# Reading a nanobody interface on the flagellar protein FlgN

The target was FlgN from Carboxydothermus, a protein of the bacterial flagellar system. The site lay across its helices, where charged side chains surround small nonpolar patches.

Target sequence: MEEGIKELFRKEVRLLAELLVIIDEQIQNILEQKIDDFSKNLQKMAGIATEVAEVEKERYAATYGRDFSDEDAEVITALKEHARKVQEKNETLTLLLRQELSFNQFLQKNLLPEGNNSILDRQV

Starting design, a 114-residue nanobody: QVQLVESGGGLVQVGGSLRLSCVVSGSTFSYAEIGWYRQAPGKRREMVADIIPDDYTEYAGSVKGRFTISRDNAKKTSYLQMNNVKPEDTGVYYCRLVLRGDYWGQGTQVTVSS

A model of the two together, with the target as the first chain:
């Protein structure tokens, strides 16, 4: 693997690690009902996710049609594992948000008939 | 505050072994990238070894097969096991942590003697 392409993989892994930290913070913020802290982190989380998407797009373009050796497998495996962890934690975060939204919608329908949508409505 | 404290440096004979430690405080250690760097007198600081979560490791060509980087998340500590040391391994060894920033320890001196 060319060193420039390997550096794209490393950059993506570093950004996914940052995303893991902020997703863990957001999960904790929901569990502790720290709504202000959750709101403050939304822009940062979205910014990191955008950077991941941009690096991923650049990596796909740089690696299009190429095969990778067994020596390349280590960094590719690290990337896949970080991405899997992000997906799992994001699913947890989404479920927690849906539970909060569903509970608030139940309360609003029984007391106040209209509610707000989740800000994490299918944006990754 | 993120703090990194290296230890374990000292005098070691050519062909001998030494284990360096880097204790990290004030950061989420488990997601961090940890690196070991060294600087010989009159030379630039160079990467020696690097480890990211899920134990993906990389080494400088000059140390590959002789040095091993590892981490213990419970102790928030990274280790650099230096085997079969050579005179060119002499220098100050620094620990680096990368997560939401770039942090360095104070360094620990390693001197390889004949």
């Amino acid at each position: 693997m060319e060193e420039g392409i390997k550096e794209l993989f490393r950059k993506e892994v570093r950004l996914l690690a940052e995303l893991l930290v902020i997703i863990d913070e957001q999960i904790q913020n929901i569990l502790e009902q720290k709504i202000d802290d959750f709101s403050k982190n939304l822009q940062k989380m979205a910014g990191i996710a955008t950077e991941v998407a941009e690096v991923e797009k650049e990596r796909y373009a740089a690696t299009y049609g190429r095969d990778f050796s067994d020596e390349d497998a280590e960094v590719i495996t690290a990337l896949k594992e970080h991405a899997r962890k992000v997906q799992e934690k994001n699913e947890t975060l989404t479920l927690l948000l849906r539970q909060e939204l569903s509970f608030n919608q139940f309360l609003q329908k029984n007391l106040l008939p209209e509610g707000n949508n989740s800000i994490l409505d299918r944006q990754v | 505050q993120v703090q990194l404290v290296e230890s374990g440096g000292g005098l070691v004979q050519v062909g001998g072994s030494l284990r360096l430690s880097c204790v990290v405080s004030g950061s989420t250690f488990s997601y961090a990238e940890i690196g070991w760097y060294r600087q010989a007198p009159g030379k630039r600081r160079e990467m020696v070894a690097d480890i990211i979560p899920d134990d993906y490791t990389e080494y400088a060509g000059s140390v590959k097969g002789r040095f091993t980087i590892s981490r213990d998340n419970a102790k928030k500590t990274s280790y650099l096991q230096m085997n079969n040391v050579k005179p060119e391994d002499t220098g100050v060894y620094y620990c680096r942590l990368v997560l939401r920033g770039d942090y360095w320890g104070q360094g620990t001196q390693v001197t390889v003697s004949s």

Numbering runs sequentially along each chain, without an antibody scheme. Every structure and every gain, loss or tie here was computed, not measured. Each trial made substitutions in the template, meaning the best design so far.

## CDR3 and CDR2 along the helices

Trial 1, R100G in CDR3, came out ahead in the prediction and entered the template. The arginine had rested against target V21 and formed a salt bridge with E25, but also sat near the positively charged K44. Glycine only grazed target E18. Relief from repulsion, or a freer backbone, may have outweighed the lost bridge.

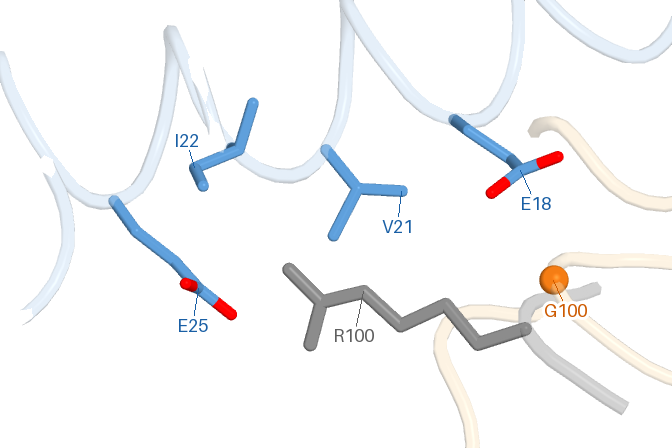
R100G near target E18, V21, I22 and E25, with the old side chain gray, the new one orange and target residues blue. Here and below, any dashes link polar atoms that lie close in one sampled model; the text follows the consensus of the predictions, so the two can differ.

Trial 2 paired Y56H in CDR2 with L99F in CDR3, and computed binding went down sharply. Tyrosine had covered target E74, V75 and A78, while leucine met A17 and V21. The variant could not be placed reliably, leaving no new contacts to interpret.

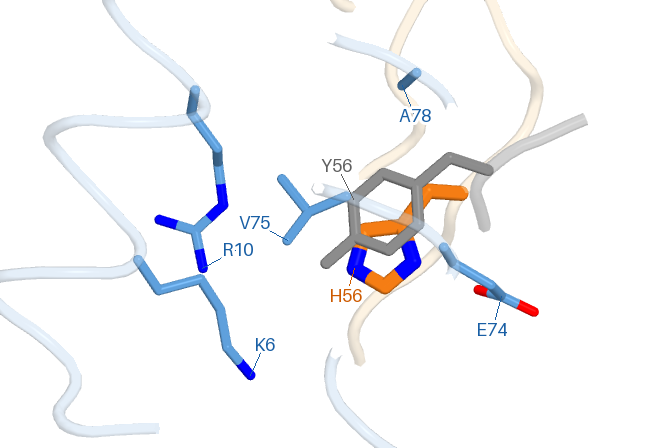
Y56H with target K6, R10, E74, V75 and A78.

In trial 3, P53T and T57I, both in CDR2, were computed to be favorable and were kept. Threonine settled against target A78 and H82, which proline had only brushed, while position 57 lost its faint touch on E74. Binder D54 shed both a salt bridge to target K85 and a repulsive approach to E81. A better-seated loop is plausible, though neither substitution can be credited alone.

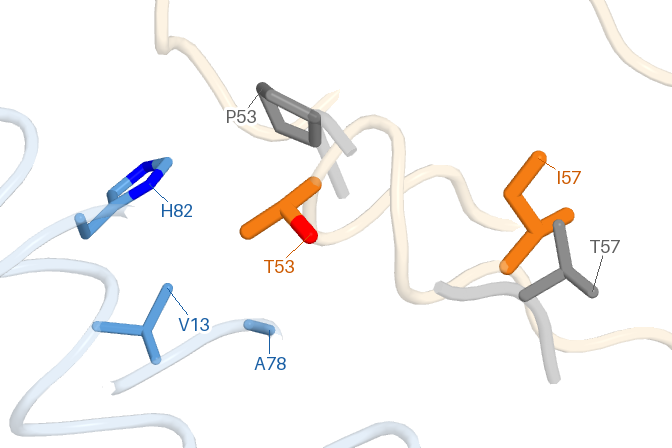
P53T and T57I with target V13, A78 and H82.

Trial 4 combined D55Y in CDR2 with L99Y, and predicted affinity was much lower. Aspartate had leaned on target T77, and leucine on A17, E18 and V21. The larger tyrosines may have been hard to accommodate, but no dependable binding pose emerged to show it.

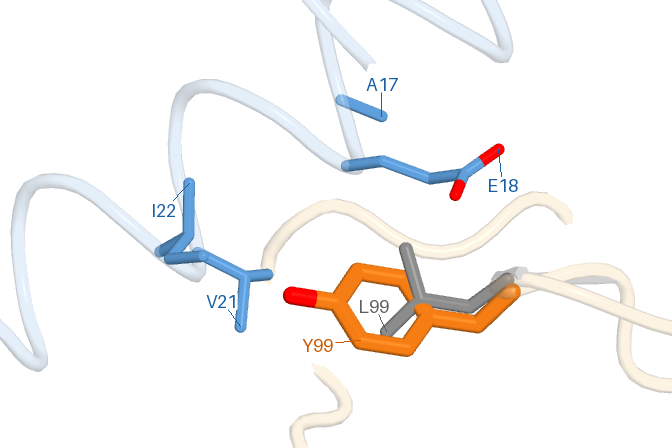
L99Y laid onto the earlier design's pose, beside target A17, E18, V21 and I22.

## The surface around target A17 and V21

Trial 5, Y31V in CDR1 with L99M, was expected to give a far weaker binder. Tyrosine had contacted target A17 and L20 and hydrogen-bonded to K89. Valine, short and without a hydroxyl, met only V21, and methionine kept no lasting contact. The pose shifted: binder T53 moved from target A78 toward V13 and A17, and binder E58 lost its bridge to K6. Disturbing two neighboring contact points may have let the nanobody slide.

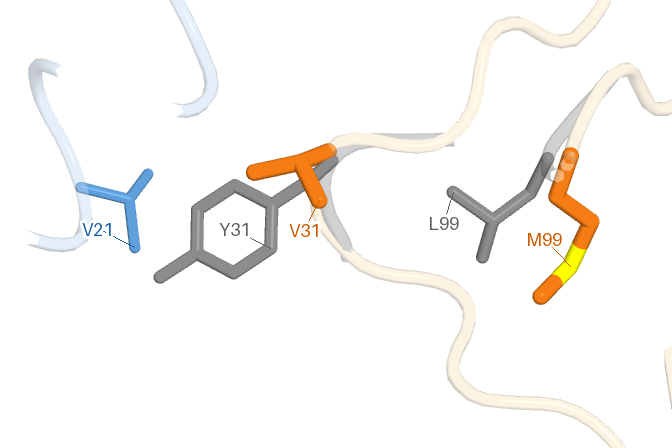
Y31V and L99M near target V21, with the old binder laid onto the new pose.

## CDR2 between the helices

Trial 6, D55Q, left predicted affinity about the same, so the template stood. Glutamine lay against target T77 as aspartate had, suggesting that this contact did not need a negative charge.

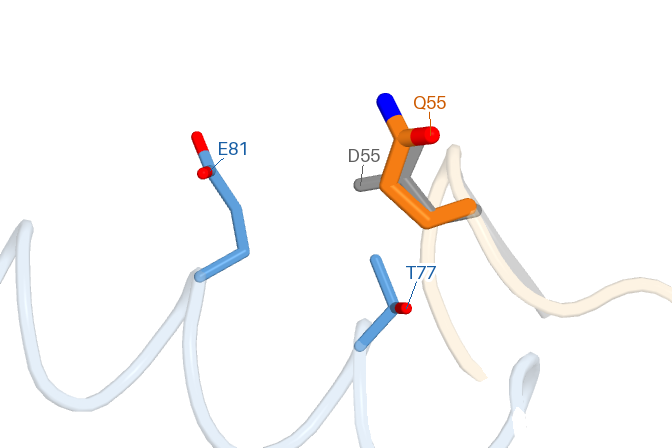
D55Q with target T77 and E81.

With Y56W in trial 7, computed binding went up, and tryptophan joined the template. It kept tyrosine's contacts with target V75 and A78, left E74, and reached K6, F9 and R10. Binder D55 also gained contact with A78, while binder E58 lost its bridge to R10. The broad indole probably helped by spanning the helices, covering nonpolar residues and the carbon stems of the basic ones.

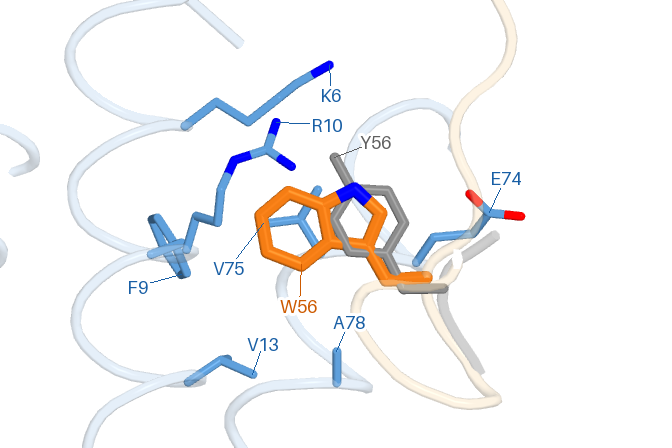
Y56W with target K6, F9, R10, V13, E74, V75 and A78.

Trial 8, W56V with E58D in CDR2, came out behind in the prediction. Valine touched only target E74, T77 and A78, abandoning the opposite helix. The shorter acid at 58 lost the bridge to K6 and sat near E74, while binder D55 moved up against E81. Lost coverage and these encounters between negative charges could both have contributed.

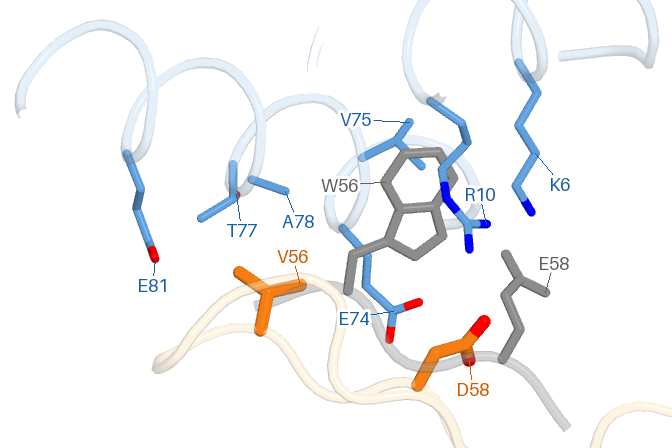
W56V and E58D with target K6, R10, E74, V75, T77, A78 and E81.

## CDR1 and the target's charged side chains

E33F in CDR1, trial 9, was computed to be unfavorable. Glutamate had formed a salt bridge with target R14. Phenylalanine lay across R10, V13 and R14, and binder I52 lost contact with R10. Although binder R96 no longer sat near R14's like charge, the new packing apparently could not replace the bridge.

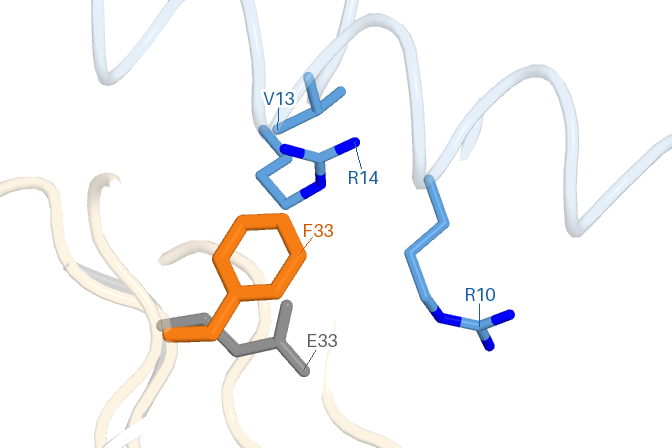
E33F with target R10, V13 and R14.

For trial 10, E33D with T53F, predicted affinity was far lower. Aspartate preserved the bridge to target R14, while phenylalanine kept H82 but lost A78. Binder D55 also left A78, and binder T28 left V21, although binder E58 regained R10. The ring may have unseated CDR2, but the shorter acid could share the blame.

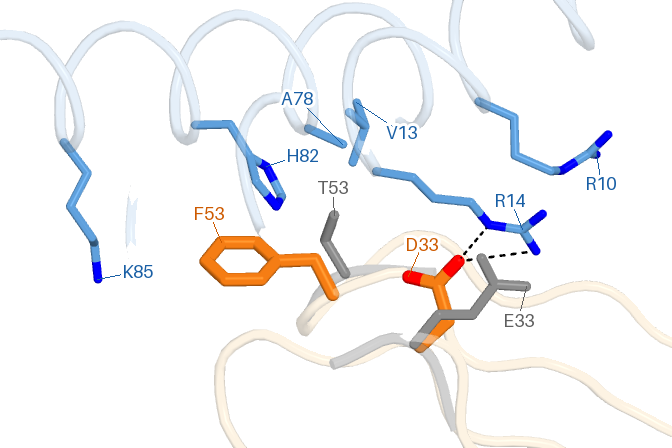
T53F and E33D with target R10, V13, R14, A78, H82 and K85.

Trial 11, Y31K, was expected to make a weaker binder. Tyrosine had covered target A17, L20 and V21, with hydrogen bonds to D24 and K89. Lysine retained L20 and V21 and formed a salt bridge with D24, but lost A17 and K89. This spot seemed better served by a ring whose hydroxyl can both donate and accept hydrogen bonds.

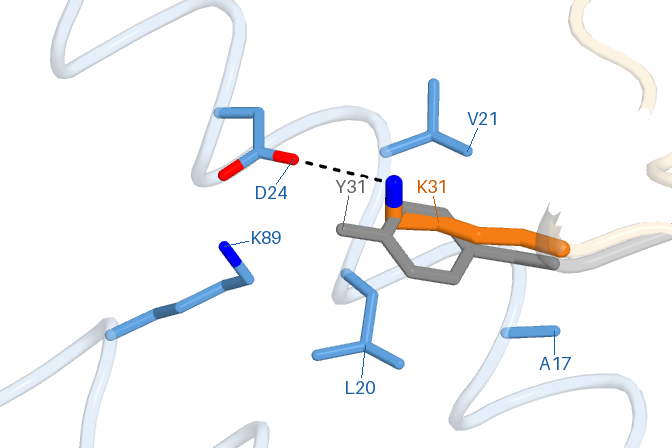
Y31K with target A17, L20, V21, D24 and K89.

## Around target R10, R14 and E18

Trial 12 brought I57L and L99T, and computed binding was essentially unchanged. Neither was kept. Position 57 still just skimmed target E74, whereas threonine gave up leucine's contacts with A17, E18 and V21. Those contacts may have mattered less than their appearance suggested.

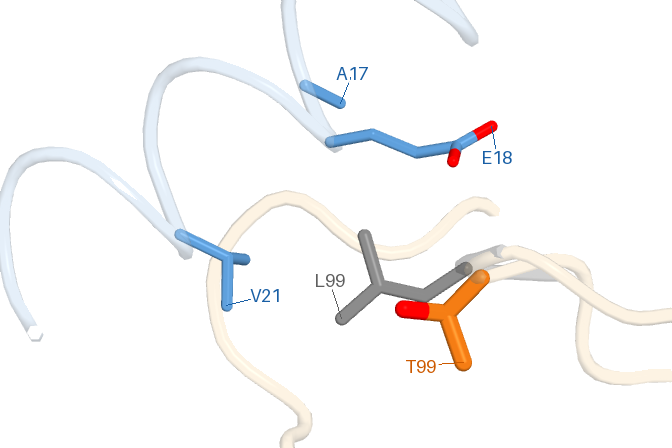
L99T with target A17, E18 and V21.

I52K in CDR2, trial 13, fell far behind in the prediction. Isoleucine had nestled against target R10, and the lysine variant had no trustworthy pose. Placing a positive charge beside that arginine is a likely cause.

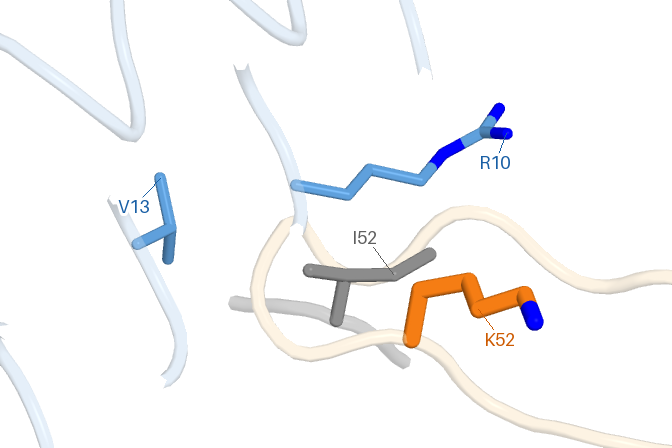
I52K with target R10 and V13.

Trial 14, V98T in CDR3, was computed to be neutral and was not adopted. Threonine has nearly valine's shape and rested against target R14 in the same way, with no evident benefit from its hydroxyl.

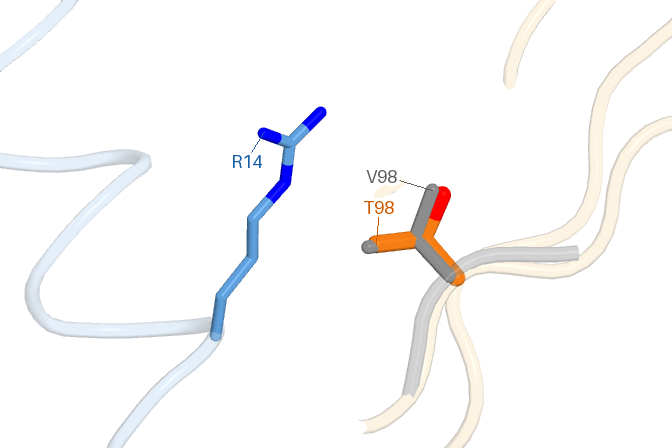
V98T with target R14.

In trial 15, L99F alone left predicted affinity level, and leucine stayed. The ring kept the contacts with target A17, E18 and V21, though binder Y31 lost its hydrogen bonds to D24 and K89. This tolerance points toward Y56H as the trouble in trial 2, although that template differed.

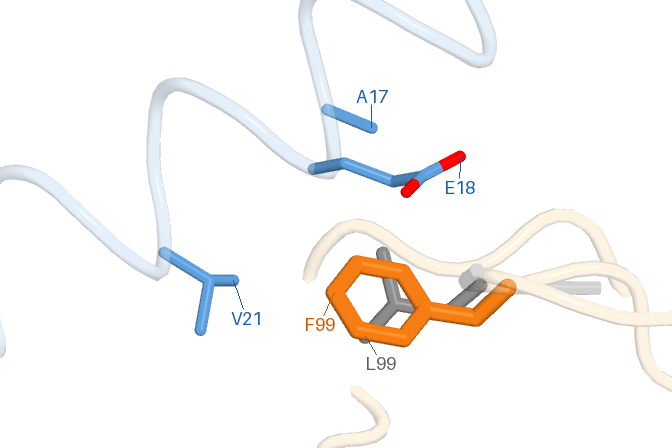
L99F with target A17, E18 and V21.

## The surface around target A78

Trial 16, T53F with D55W, was computed to be strongly unfavorable. Tryptophan added target E81 to aspartate's contacts with T77 and A78, while phenylalanine again held H82 and lost A78. Both variants carrying T53F fared badly, which casts suspicion on it without isolating it.

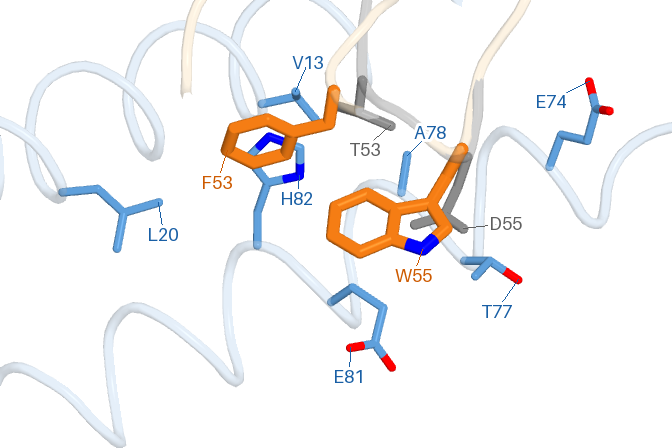
D55W and T53F with target V13, L20, E74, T77, A78, E81 and H82.

With D55S in trial 17, computed binding barely moved, so aspartate remained. Serine exchanged the packing against target T77 and A78 for a hydrogen bond to E81. As with glutamine, an uncharged polar side chain seemed acceptable here.

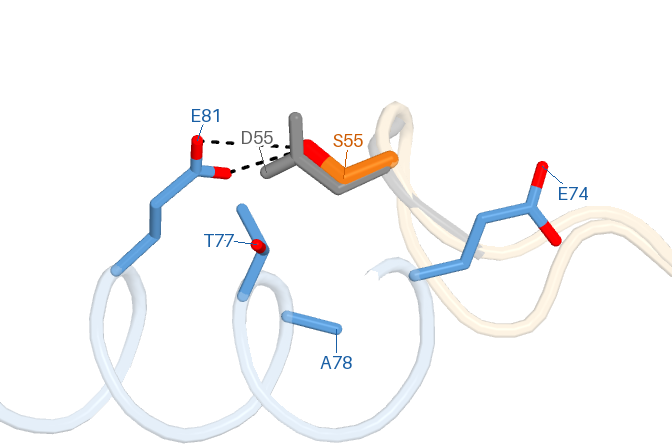
D55S with target E74, T77, A78 and E81.

Trial 18, W56Y with L99R, came out far behind in the prediction. Tyrosine hydrogen-bonded to target R10 and regained E74 but lost K6 and F9, while binder I52 and D55 lost their packing. Arginine kept V21 and bridged to E25 near K44, much as binder R100 once had. Undoing the tryptophan's gain and restoring that charge conflict may both have hurt.

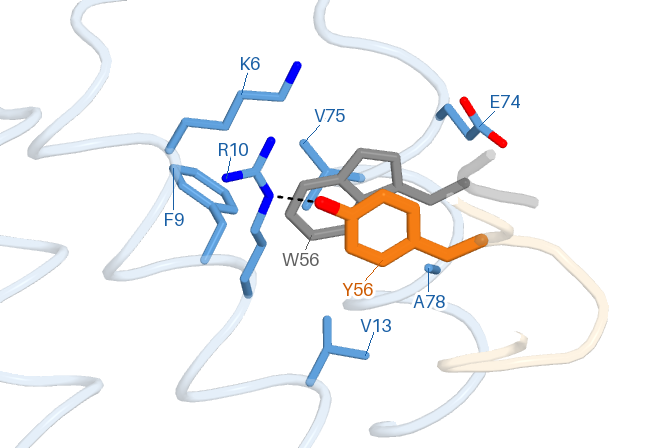
W56Y with target K6, F9, R10, V13, E74, V75 and A78.

## What this FlgN site wants

The best design came from trial 7 and carried P53T, Y56W, T57I and R100G. It was expected to be a much stronger binder than the start, with a confidently modelled interface.

Final sequence: QVQLVESGGGLVQVGGSLRLSCVVSGSTFSYAEIGWYRQAPGKRREMVADIITDDWIEYAGSVKGRFTISRDNAKKTSYLQMNNVKPEDTGVYYCRLVLGGDYWGQGTQVTVSS

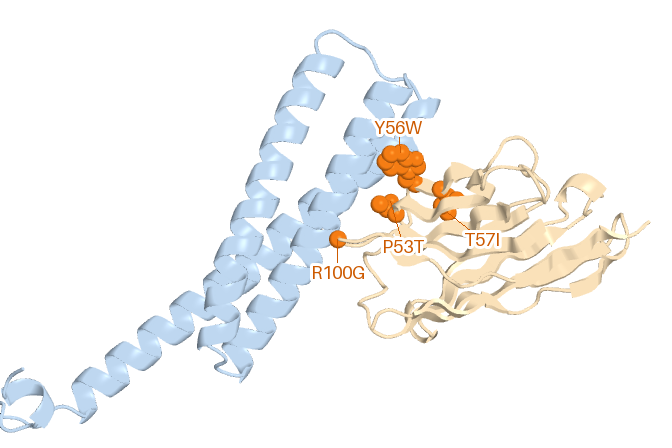
The final complex, with the target pale blue, the binder pale orange and side chains that differ from the start as orange spheres.

The predictions favored a broad aromatic at binder position 56, with tryptophan reaching from target F9 to V75 and A78. They preferred tyrosine at 31, combining nonpolar contact around L20 with hydrogen bonding, and glutamate at 33 for target R14. Binder D50 and E58 supplied further acids for R10 and K6, though D50 was never varied and E58 never alone. Position 52 suited nonpolar isoleucine, and threonine at 53, introduced together with I57, fitted against target A78 and H82.

Binder positions 55, 57, 98 and 99 tolerated some changes without predicted gain. The predictions argued against lysine at 31 or 52, replacing the acid at 33 with a ring, and arginine at 100, where glycine did better. On the weaker evidence of paired substitutions, they also discouraged bulky rings at 53 and 55, smaller side chains at 56, and arginine at 99 near target K44.